# Minibinder design review: a Flavobacterium C1q domain-containing protein

The target was a C1q domain-containing protein from Flavobacterium.

Target sequence: MKNLQKTSKRLFLGIIILSLAITSSCSPEDGKDGKDGINGTNASIANTGFHVIPPETFDQSIPNITYTKVQFGVETTDDMNAFNTATSELTIPQNGFYHLSVTLKFFTALPDNSPVVVQLRKNGWQFKSFSQRLGAVPSININGDFSLNAGDVITVFIFQNTGAAQSLDRVANNTYFTGYRVY

Starting binder: MSKAEELRAKLKKLIEDAENGEMTPEKMDEIEAAYHAFAEAAEKEGPSKENEEYAEKVKKLIDYAYAKQ

Predicted structure:
Amino acid sequence: MKNLQKTSKRLFLGIIILSLAITSSCSPEDGKDGKDGINGTNASIANTGFHVIPPETFDQSIPNITYTKVQFGVETTDDMNAFNTATSELTIPQNGFYHLSVTLKFFTALPDNSPVVVQLRKNGWQFKSFSQRLGAVPSININGDFSLNAGDVITVFIFQNTGAAQSLDRVANNTYFTGYRVY
Amino acid sequence: MSKAEELRAKLKKLIEDAENGEMTPEKMDEIEAAYHAFAEAAEKEGPSKENEEYAEKVKKLIDYAYAKQ
């Protein structure tokens, strides 16, 4: 029998980007009798929103050509008690289908056509990536809806290639990470 | 040696080192960062069939590595 482990160590062949863990969530665990669509019973959806913003004390420096975890130091909302500001990690508390959205802005305009990449990562591995060339408007967004499992650790990473370190703008309306469990 | 040639050599070494061990997020970050730097420098230096083919090869390797995670 062939030893497939040796083959995988020597060569990576690019075929398809696998960016999502595919797990069906049993979202309708709220309410005792949501089966019949009785509105009063199903209207009692637990609050699941979170909204986090940068540290109040500094604009984070993003080194040139270096994937860097974005720091979020303040929870304006964390209804699931899921975000750790010391590590800037969202730990998923319950299987579900989640909406996630990130807006990042650099403190100053970037040189024209600057390469920038933003990523959502699950347990260290990217599952959503967006690339854009930035310049005078130095803002980028990434978002989506994802099936996530309890215990998944979600982080935001950014890369830029301007030739120098670039600071993220800590103004709350310009840089934030937000979301909720859809079901 | 041109900027793209230096960055290509760095990228080749990172890929070779990764083939000799387990892939980690940190190793993938180094490879992907080196790939972006190489691709940008190669684009600025003008058309090169060798560089274009290598960039496409590495992009496919990166995509495959993510697909296996």
């Amino acid at each position: 029998m062939k030893n497939l482990q040796k083959t995988s160590k020597r060569l990576f062949l690019g075929i398809i980007i696998l960016s999502l863990a595919i797990t069906s969530s049993c979202s309708p665990e709220d309410g005792k009798d949501g089966k019949d669509g009785i509105n009063g019973t199903n209207a009692s959806i637990a609050n699941t929103g979170f909204h986090v913003i940068p540290p109040e004390t500094f604009d984070q420096s993003i080194p040139n050509i270096t994937y860097t975890k974005v720091q979020f130091g303040v929870e304006t909302t964390d209804d699931m008690n899921a975000f750790n500001t010391a590590t800037s990690e969202l730990t998923i508390p319950q299987n579900g289908f989640y909406h996630l959205s990130v807006t990042l802005k650099f403190f100053t305009a970037l040189p024209d056509n600057s390469p920038v990449v933003v990523q959502l990562r699950k347990n260290g591995w990217q599952f959503k990536s967006f690339s854009q060339r930035l310049g005078a408007v130095p803002s980028i967004n990434i978002n989506g809806d994802f099936s996530l499992n309890a215990g998944d650790v979600i982080t935001v990473f950014i890369f830029q290639n301007t030739g120098a370190a670039q600071s993220l703008d800590r103004v709350a309306n310009n840089t934030y990470f937000t979301g909720y469990r859809v079901y | 040696m041109s900027k793209a040639e230096e960055l290509r050599a760095k990228l080749k070494k990172l890929i070779e080192d990764a083939e000799n061990g387990e892939m980690t997020p940190e190793k993938m970050d180094e490879i992907e960062a080196a790939y972006h730097a190489f691709a940008e420098a190669a684009e600025k230096e003008g058309p090169s069939k060798e560089n274009e083919e290598y960039a496409e090869k590495v992009k496919k390797l990166i995509d495959y590595a993510y697909a296996k995670q």

Nothing was measured in a lab: every structure and outcome here was a computed prediction.

## Helix 2 and its flanks

The first mutant combined E32W and E40L in the binder's second helix. E32 had rested against target Y67 and hydrogen-bonded to it, while E40 had formed a salt bridge with target R133. The pair rendered the binder less sticky in the prediction, so the starting design remained the parent, the best design so far. In a shifted pose, W32 met target Y67 without a hydrogen bond, and L40 lay against target P115. Losing either polar link could have been responsible.

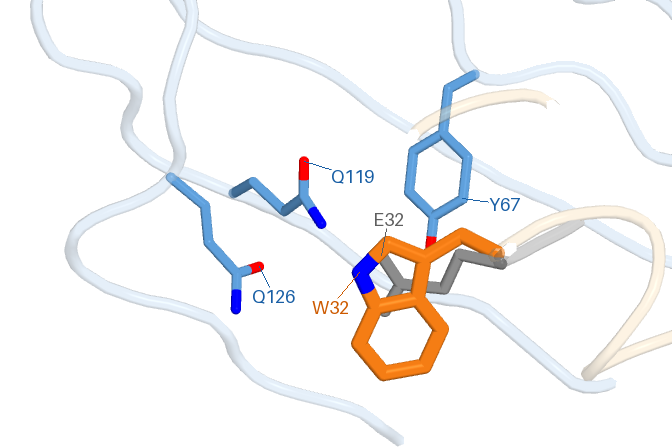
E32W, with the old side chain in gray, the new one in orange, and target Y67, Q119 and Q126 in blue. Each close-up shows one of several predicted models, with close polar atoms joined by dashes; some don't hold up in repeat predictions, and the text doesn't count them.

A33Y enlarged a helix 2 alanine that had touched target I65. Predicted affinity stayed about level with the parent's. The tyrosine reached target I65, T66, Y67 and F159 and hydrogen-bonded to the Y67 backbone. However, the binder moved, losing its H36 hydrogen bond and E40 salt bridge, so gains and losses may have cancelled.

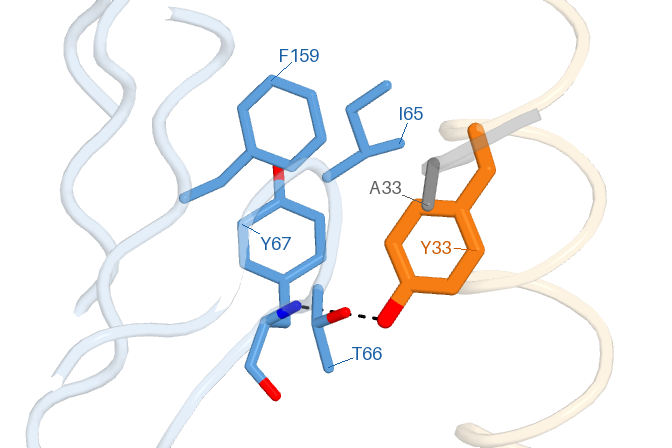
A33Y beside target I65, T66, Y67 and F159.

P25L and L61F came together. P25, early in helix 2, had sat against target G124 and W125, whereas L61 in helix 3 had no consistent target contact. The computed verdict was a large impairment. No reliable bound arrangement emerged, leaving it unclear whether the proline's fit or the binder's own helix packing had suffered.

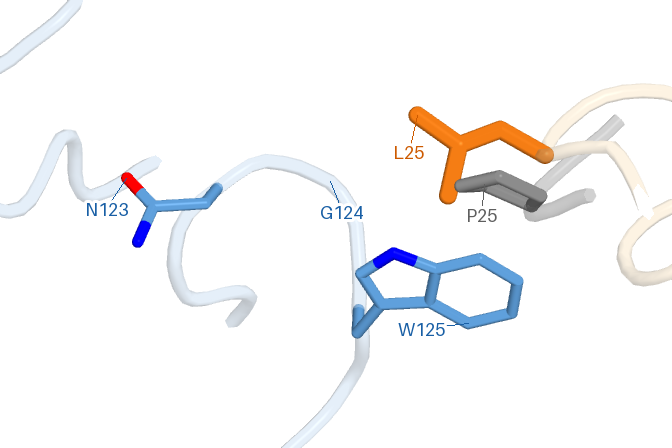
P25L with target N123, G124 and W125.

A37V added two methyl groups to a helix 2 residue touching target I65. Put simply, the mutant was predicted to stick more tightly, and it became the parent. V37 kept the same partner as the pose adjusted, while binder H36 gained target V117 and binder A33 left target I65. Valine probably filled the space beside the isoleucine better.

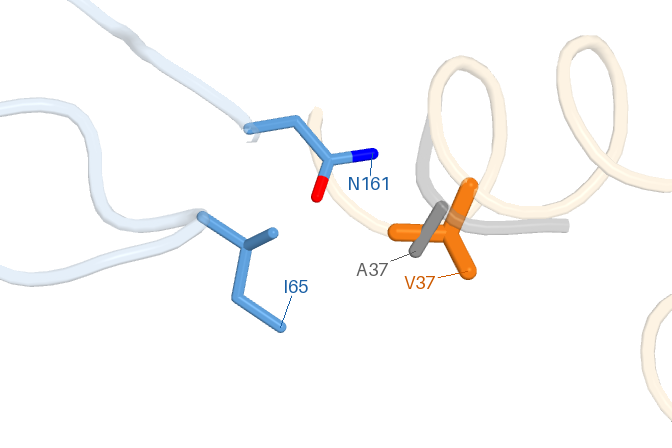
A37V near target I65 and N161.

T24V changed a binder loop residue, just before helix 2, that had only grazed target W125. In a word, the predicted effect was neutral. Although the pose shifted, valine also just brushed the tryptophan, suggesting that this position was too peripheral to matter much.

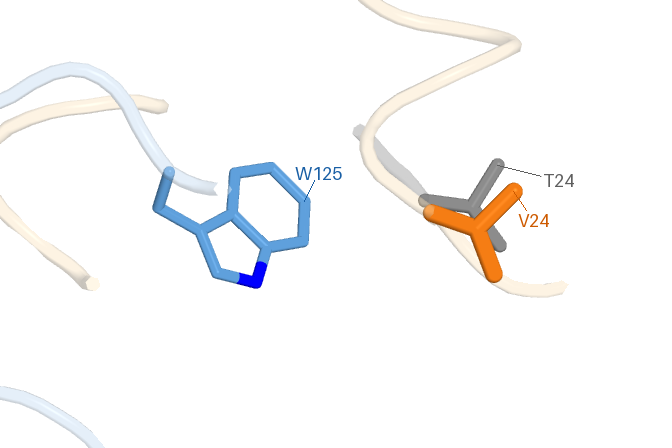
T24V near target W125, with the old binder laid onto the new pose.

## Around target R133

E43K reversed the charge of a helix 2 glutamate that had formed a salt bridge with target R133. In modelled binding, the mutant was on par with the parent. Lysine placed a positive charge near the arginine with no evident penalty, perhaps because these flexible side chains were exposed to water.

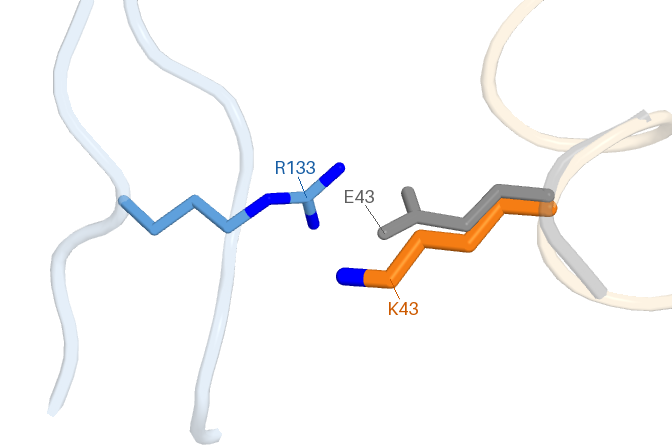
E43K opposite target R133.

E40D shortened the binder's other acidic partner of target R133 by one carbon. The mutation made the binder stickier in the prediction and was carried forward. D40 kept the salt bridge and added contact with target P115, while binder A33 met target F159. The shorter side chain may have let the helix sit more snugly.

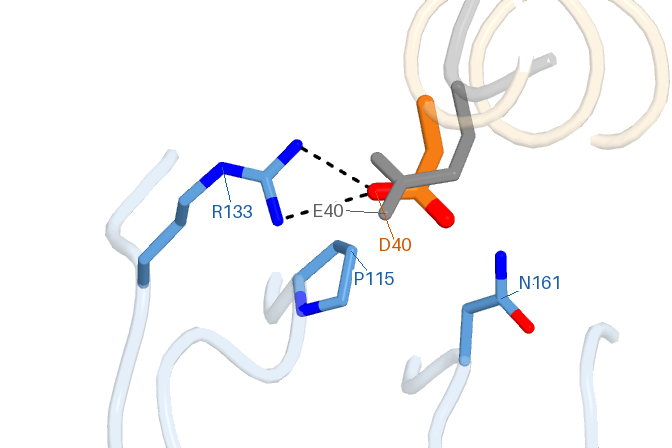
E40D among target P115, R133 and N161.

E43Q removed the charge from binder E43, still paired with target R133. Relative to the parent, computed affinity was roughly maintained. Glutamine replaced the salt bridge with a hydrogen bond. Together with E43K, this suggested that the bridge contributed little.

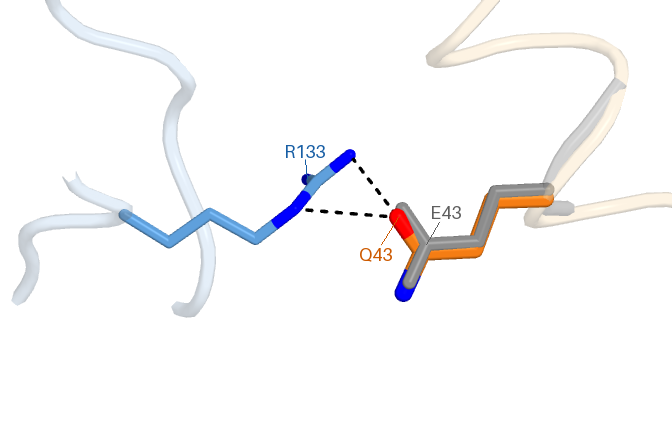
E43Q beside target R133.

## The face spanning target Y67, R121 and P115

A33L placed a branched side chain where binder A33 now touched target F159. The prediction pointed to an impairment. Leucine contacted target I65, T66, Y67 and F159, and the pose shifted. Size alone was an unlikely explanation, since tyrosine had been tolerated in an earlier parent. Leucine may have displaced the helix without offering a flat ring or a compensating hydrogen bond.

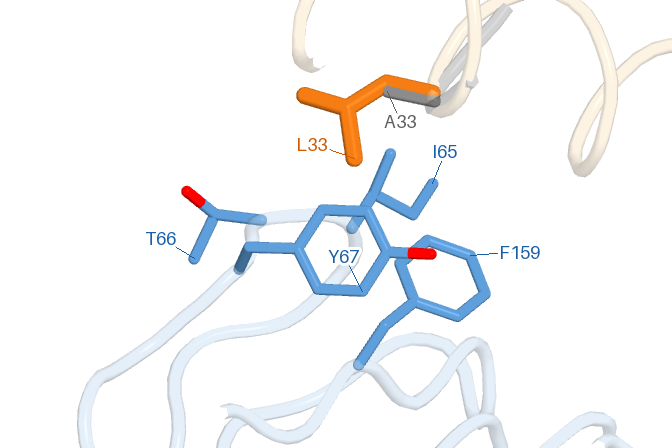
A33L with target I65, T66, Y67 and F159, the old binder laid onto the new pose.

D29V replaced a helix 2 aspartate that had leaned on target Y67 and formed a salt bridge with target R121. Simply put, this binder was expected to hold less tightly than the parent. Valine preserved the tyrosine contact but could not pair with the arginine, and binder M23 lost target W125. This salt bridge apparently mattered more than the one at binder position 43.

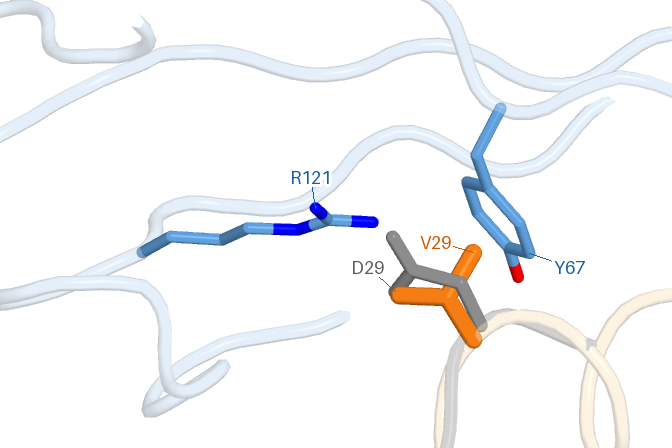
D29V with target Y67 and R121, the old binder laid onto the new pose.

V37A and D40G trimmed two binder side chains: V37 had touched target I65, and D40 had engaged target P115 and R133. In short, the predicted result was far worse. A37 scarcely reached the isoleucine, G40 made no lasting contact, and binder E32 and H36 lost their hydrogen bonds to target Q119 and Y67, respectively. Lost packing, the missing salt bridge and glycine's tendency to loosen helices could all have contributed.

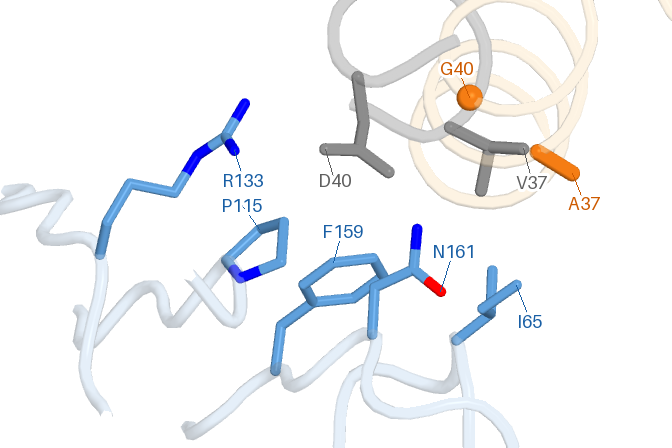
V37A and D40G with target I65, P115, R133, F159 and N161.

D29Y and D40A removed two binder aspartates, the first contacting target Y67 and R121, the second target P115 and R133. For predicted binding, the mutant was far inferior to the parent. In an altered pose, Y29 lay against target Q119, R121 and Q126 and hydrogen-bonded to the backbone of target G124 and Q126. A40 only skimmed target P115 and N161. The tyrosine's new contacts seemingly could not offset the lost salt bridges and reduced packing at position 40, though neither mutation was tested alone.

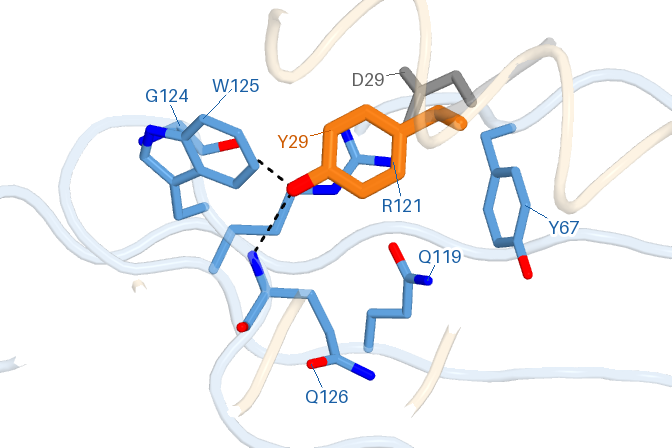
D29Y with target Y67, Q119, R121, G124, W125 and Q126, the old binder laid onto the new pose.

E32P put proline inside helix 2, where the parent's glutamate had touched target Y67 and hydrogen-bonded to target Q119. As modelled, it left the binder far less sticky. The complex could not be placed with confidence. Proline lacks the backbone amide hydrogen a helix relies on, so it probably distorted the main binding helix.

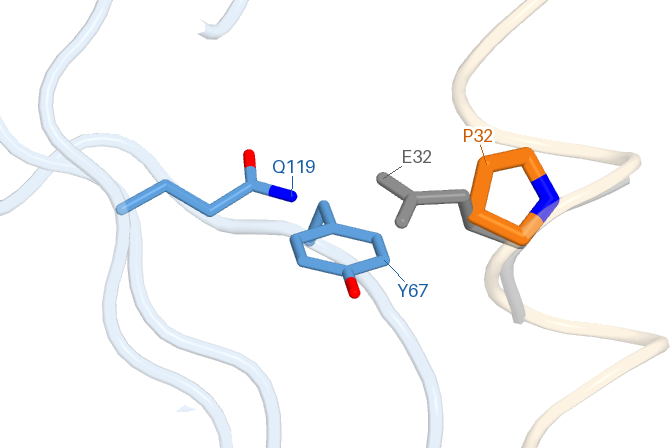
E32P near target Y67 and Q119, with the mutant laid onto the parent's pose.

## Target P115, Q119 and Q126

D40F was paired with Y66N in helix 3. Binder D40 had touched target P115 and bridged to target R133, while binder Y66 had rested on target W125 and Q126. The computed verdict was an improvement, and this mutant became the parent. F40 lay against target P115 and R133, and N66 kept only target Q126. Binder M28 also gained target W125, and binder A33 gained target Y67. An aromatic ring against proline and arginine plausibly made up for the salt bridge, but the gain could not be assigned to either mutation.

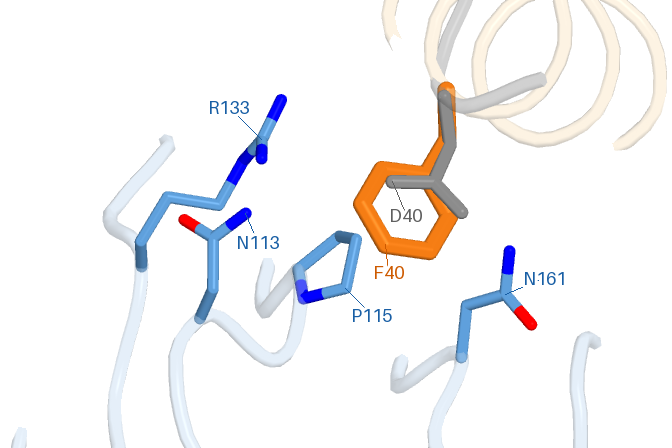
D40F among target N113, P115, R133 and N161.

E32D shortened the binder glutamate that touched target Y67 and hydrogen-bonded to target Q119. Put plainly, the binder was predicted to stick much as before. D32 hydrogen-bonded to both residues. Elsewhere, binder V37 reached target F159 and binder N66 bonded to the target Q126 backbone, but target Y67 lost its contact with binder D29 and its hydrogen bond with binder H36. These exchanges appeared to balance.

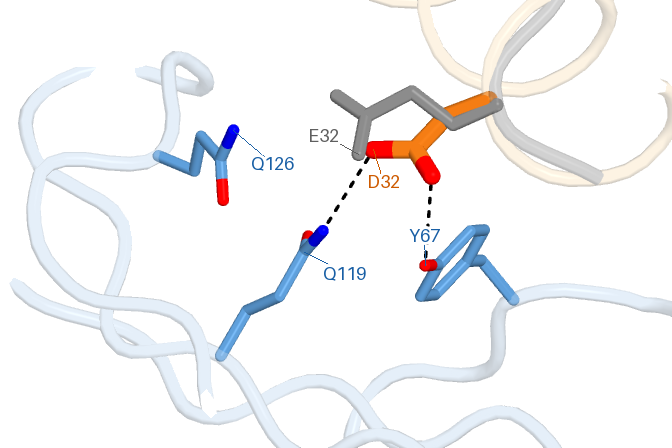
E32D beside target Y67, Q119 and Q126.

E32L and N66T changed that same partner of target Y67 and Q119, along with the binder asparagine resting on target Q126. In a word, the prediction was worse. L32 still touched target Y67 and T66 still touched target Q126, but the hydrogen bond to target Q119 was gone. That loss was a plausible cause, although N66T could not be ruled out.

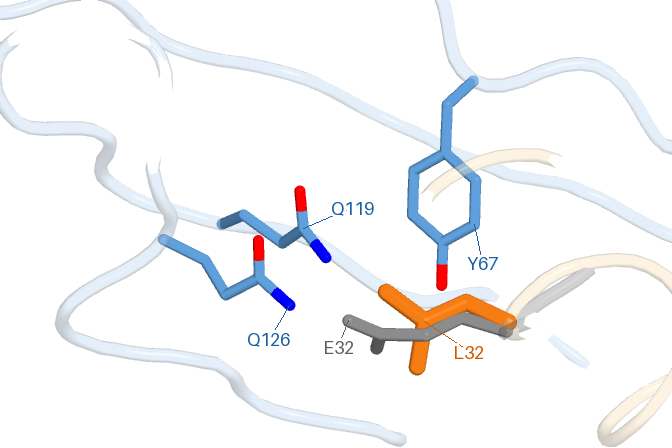
E32L with target Y67, Q119 and Q126, the old binder laid onto the new pose.

## The interface as a whole

The best design carried A37V, E40F (by way of aspartate) and Y66N. Its interface was confidently modelled, and its predicted binding was far better than the starting binder's.

Final binder: MSKAEELRAKLKKLIEDAENGEMTPEKMDEIEAAYHVFAFAAEKEGPSKENEEYAEKVKKLIDYANAKQ

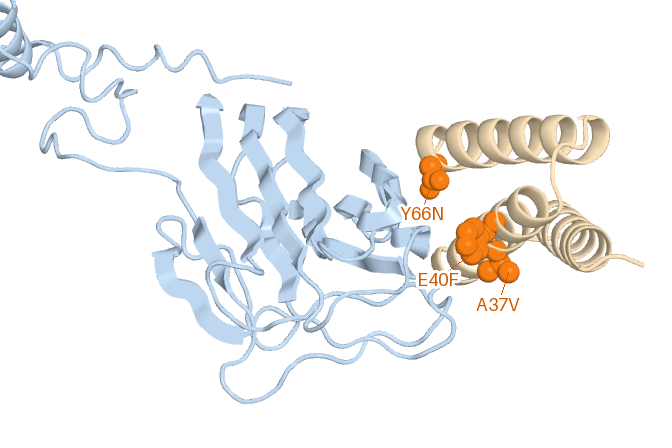
The final complex, with the target in pale blue, the binder in pale orange, and side chains that differ from the start as orange spheres.

The predictions favored an interface carried by binder helix 2, with polar partners near target Y67 and hydrophobic packing farther along. Binder position 29 suited an acid facing target R121, and position 32 suited glutamate or aspartate hydrogen-bonding to target Q119. Alanine sufficed at 33, and valine did better than alanine at 37, against target I65. At 40, the favored designs engaged both target P115 and R133, using aspartate or, alongside Y66N, phenylalanine. Binder positions 24 and 43 tolerated the substitutions tried. Binder H36 contacted target Y67, V117 and F159, and binder M23, P25, M28 and Q69 gathered around target W125, but none of these was tested alone.

The predictions argued against proline at binder position 32, leucine at 33 and valine at 29. With less certainty, because the mutations came in pairs, they also disfavored large hydrophobic residues at 32, very small residues at 40, and P25L combined with L61F.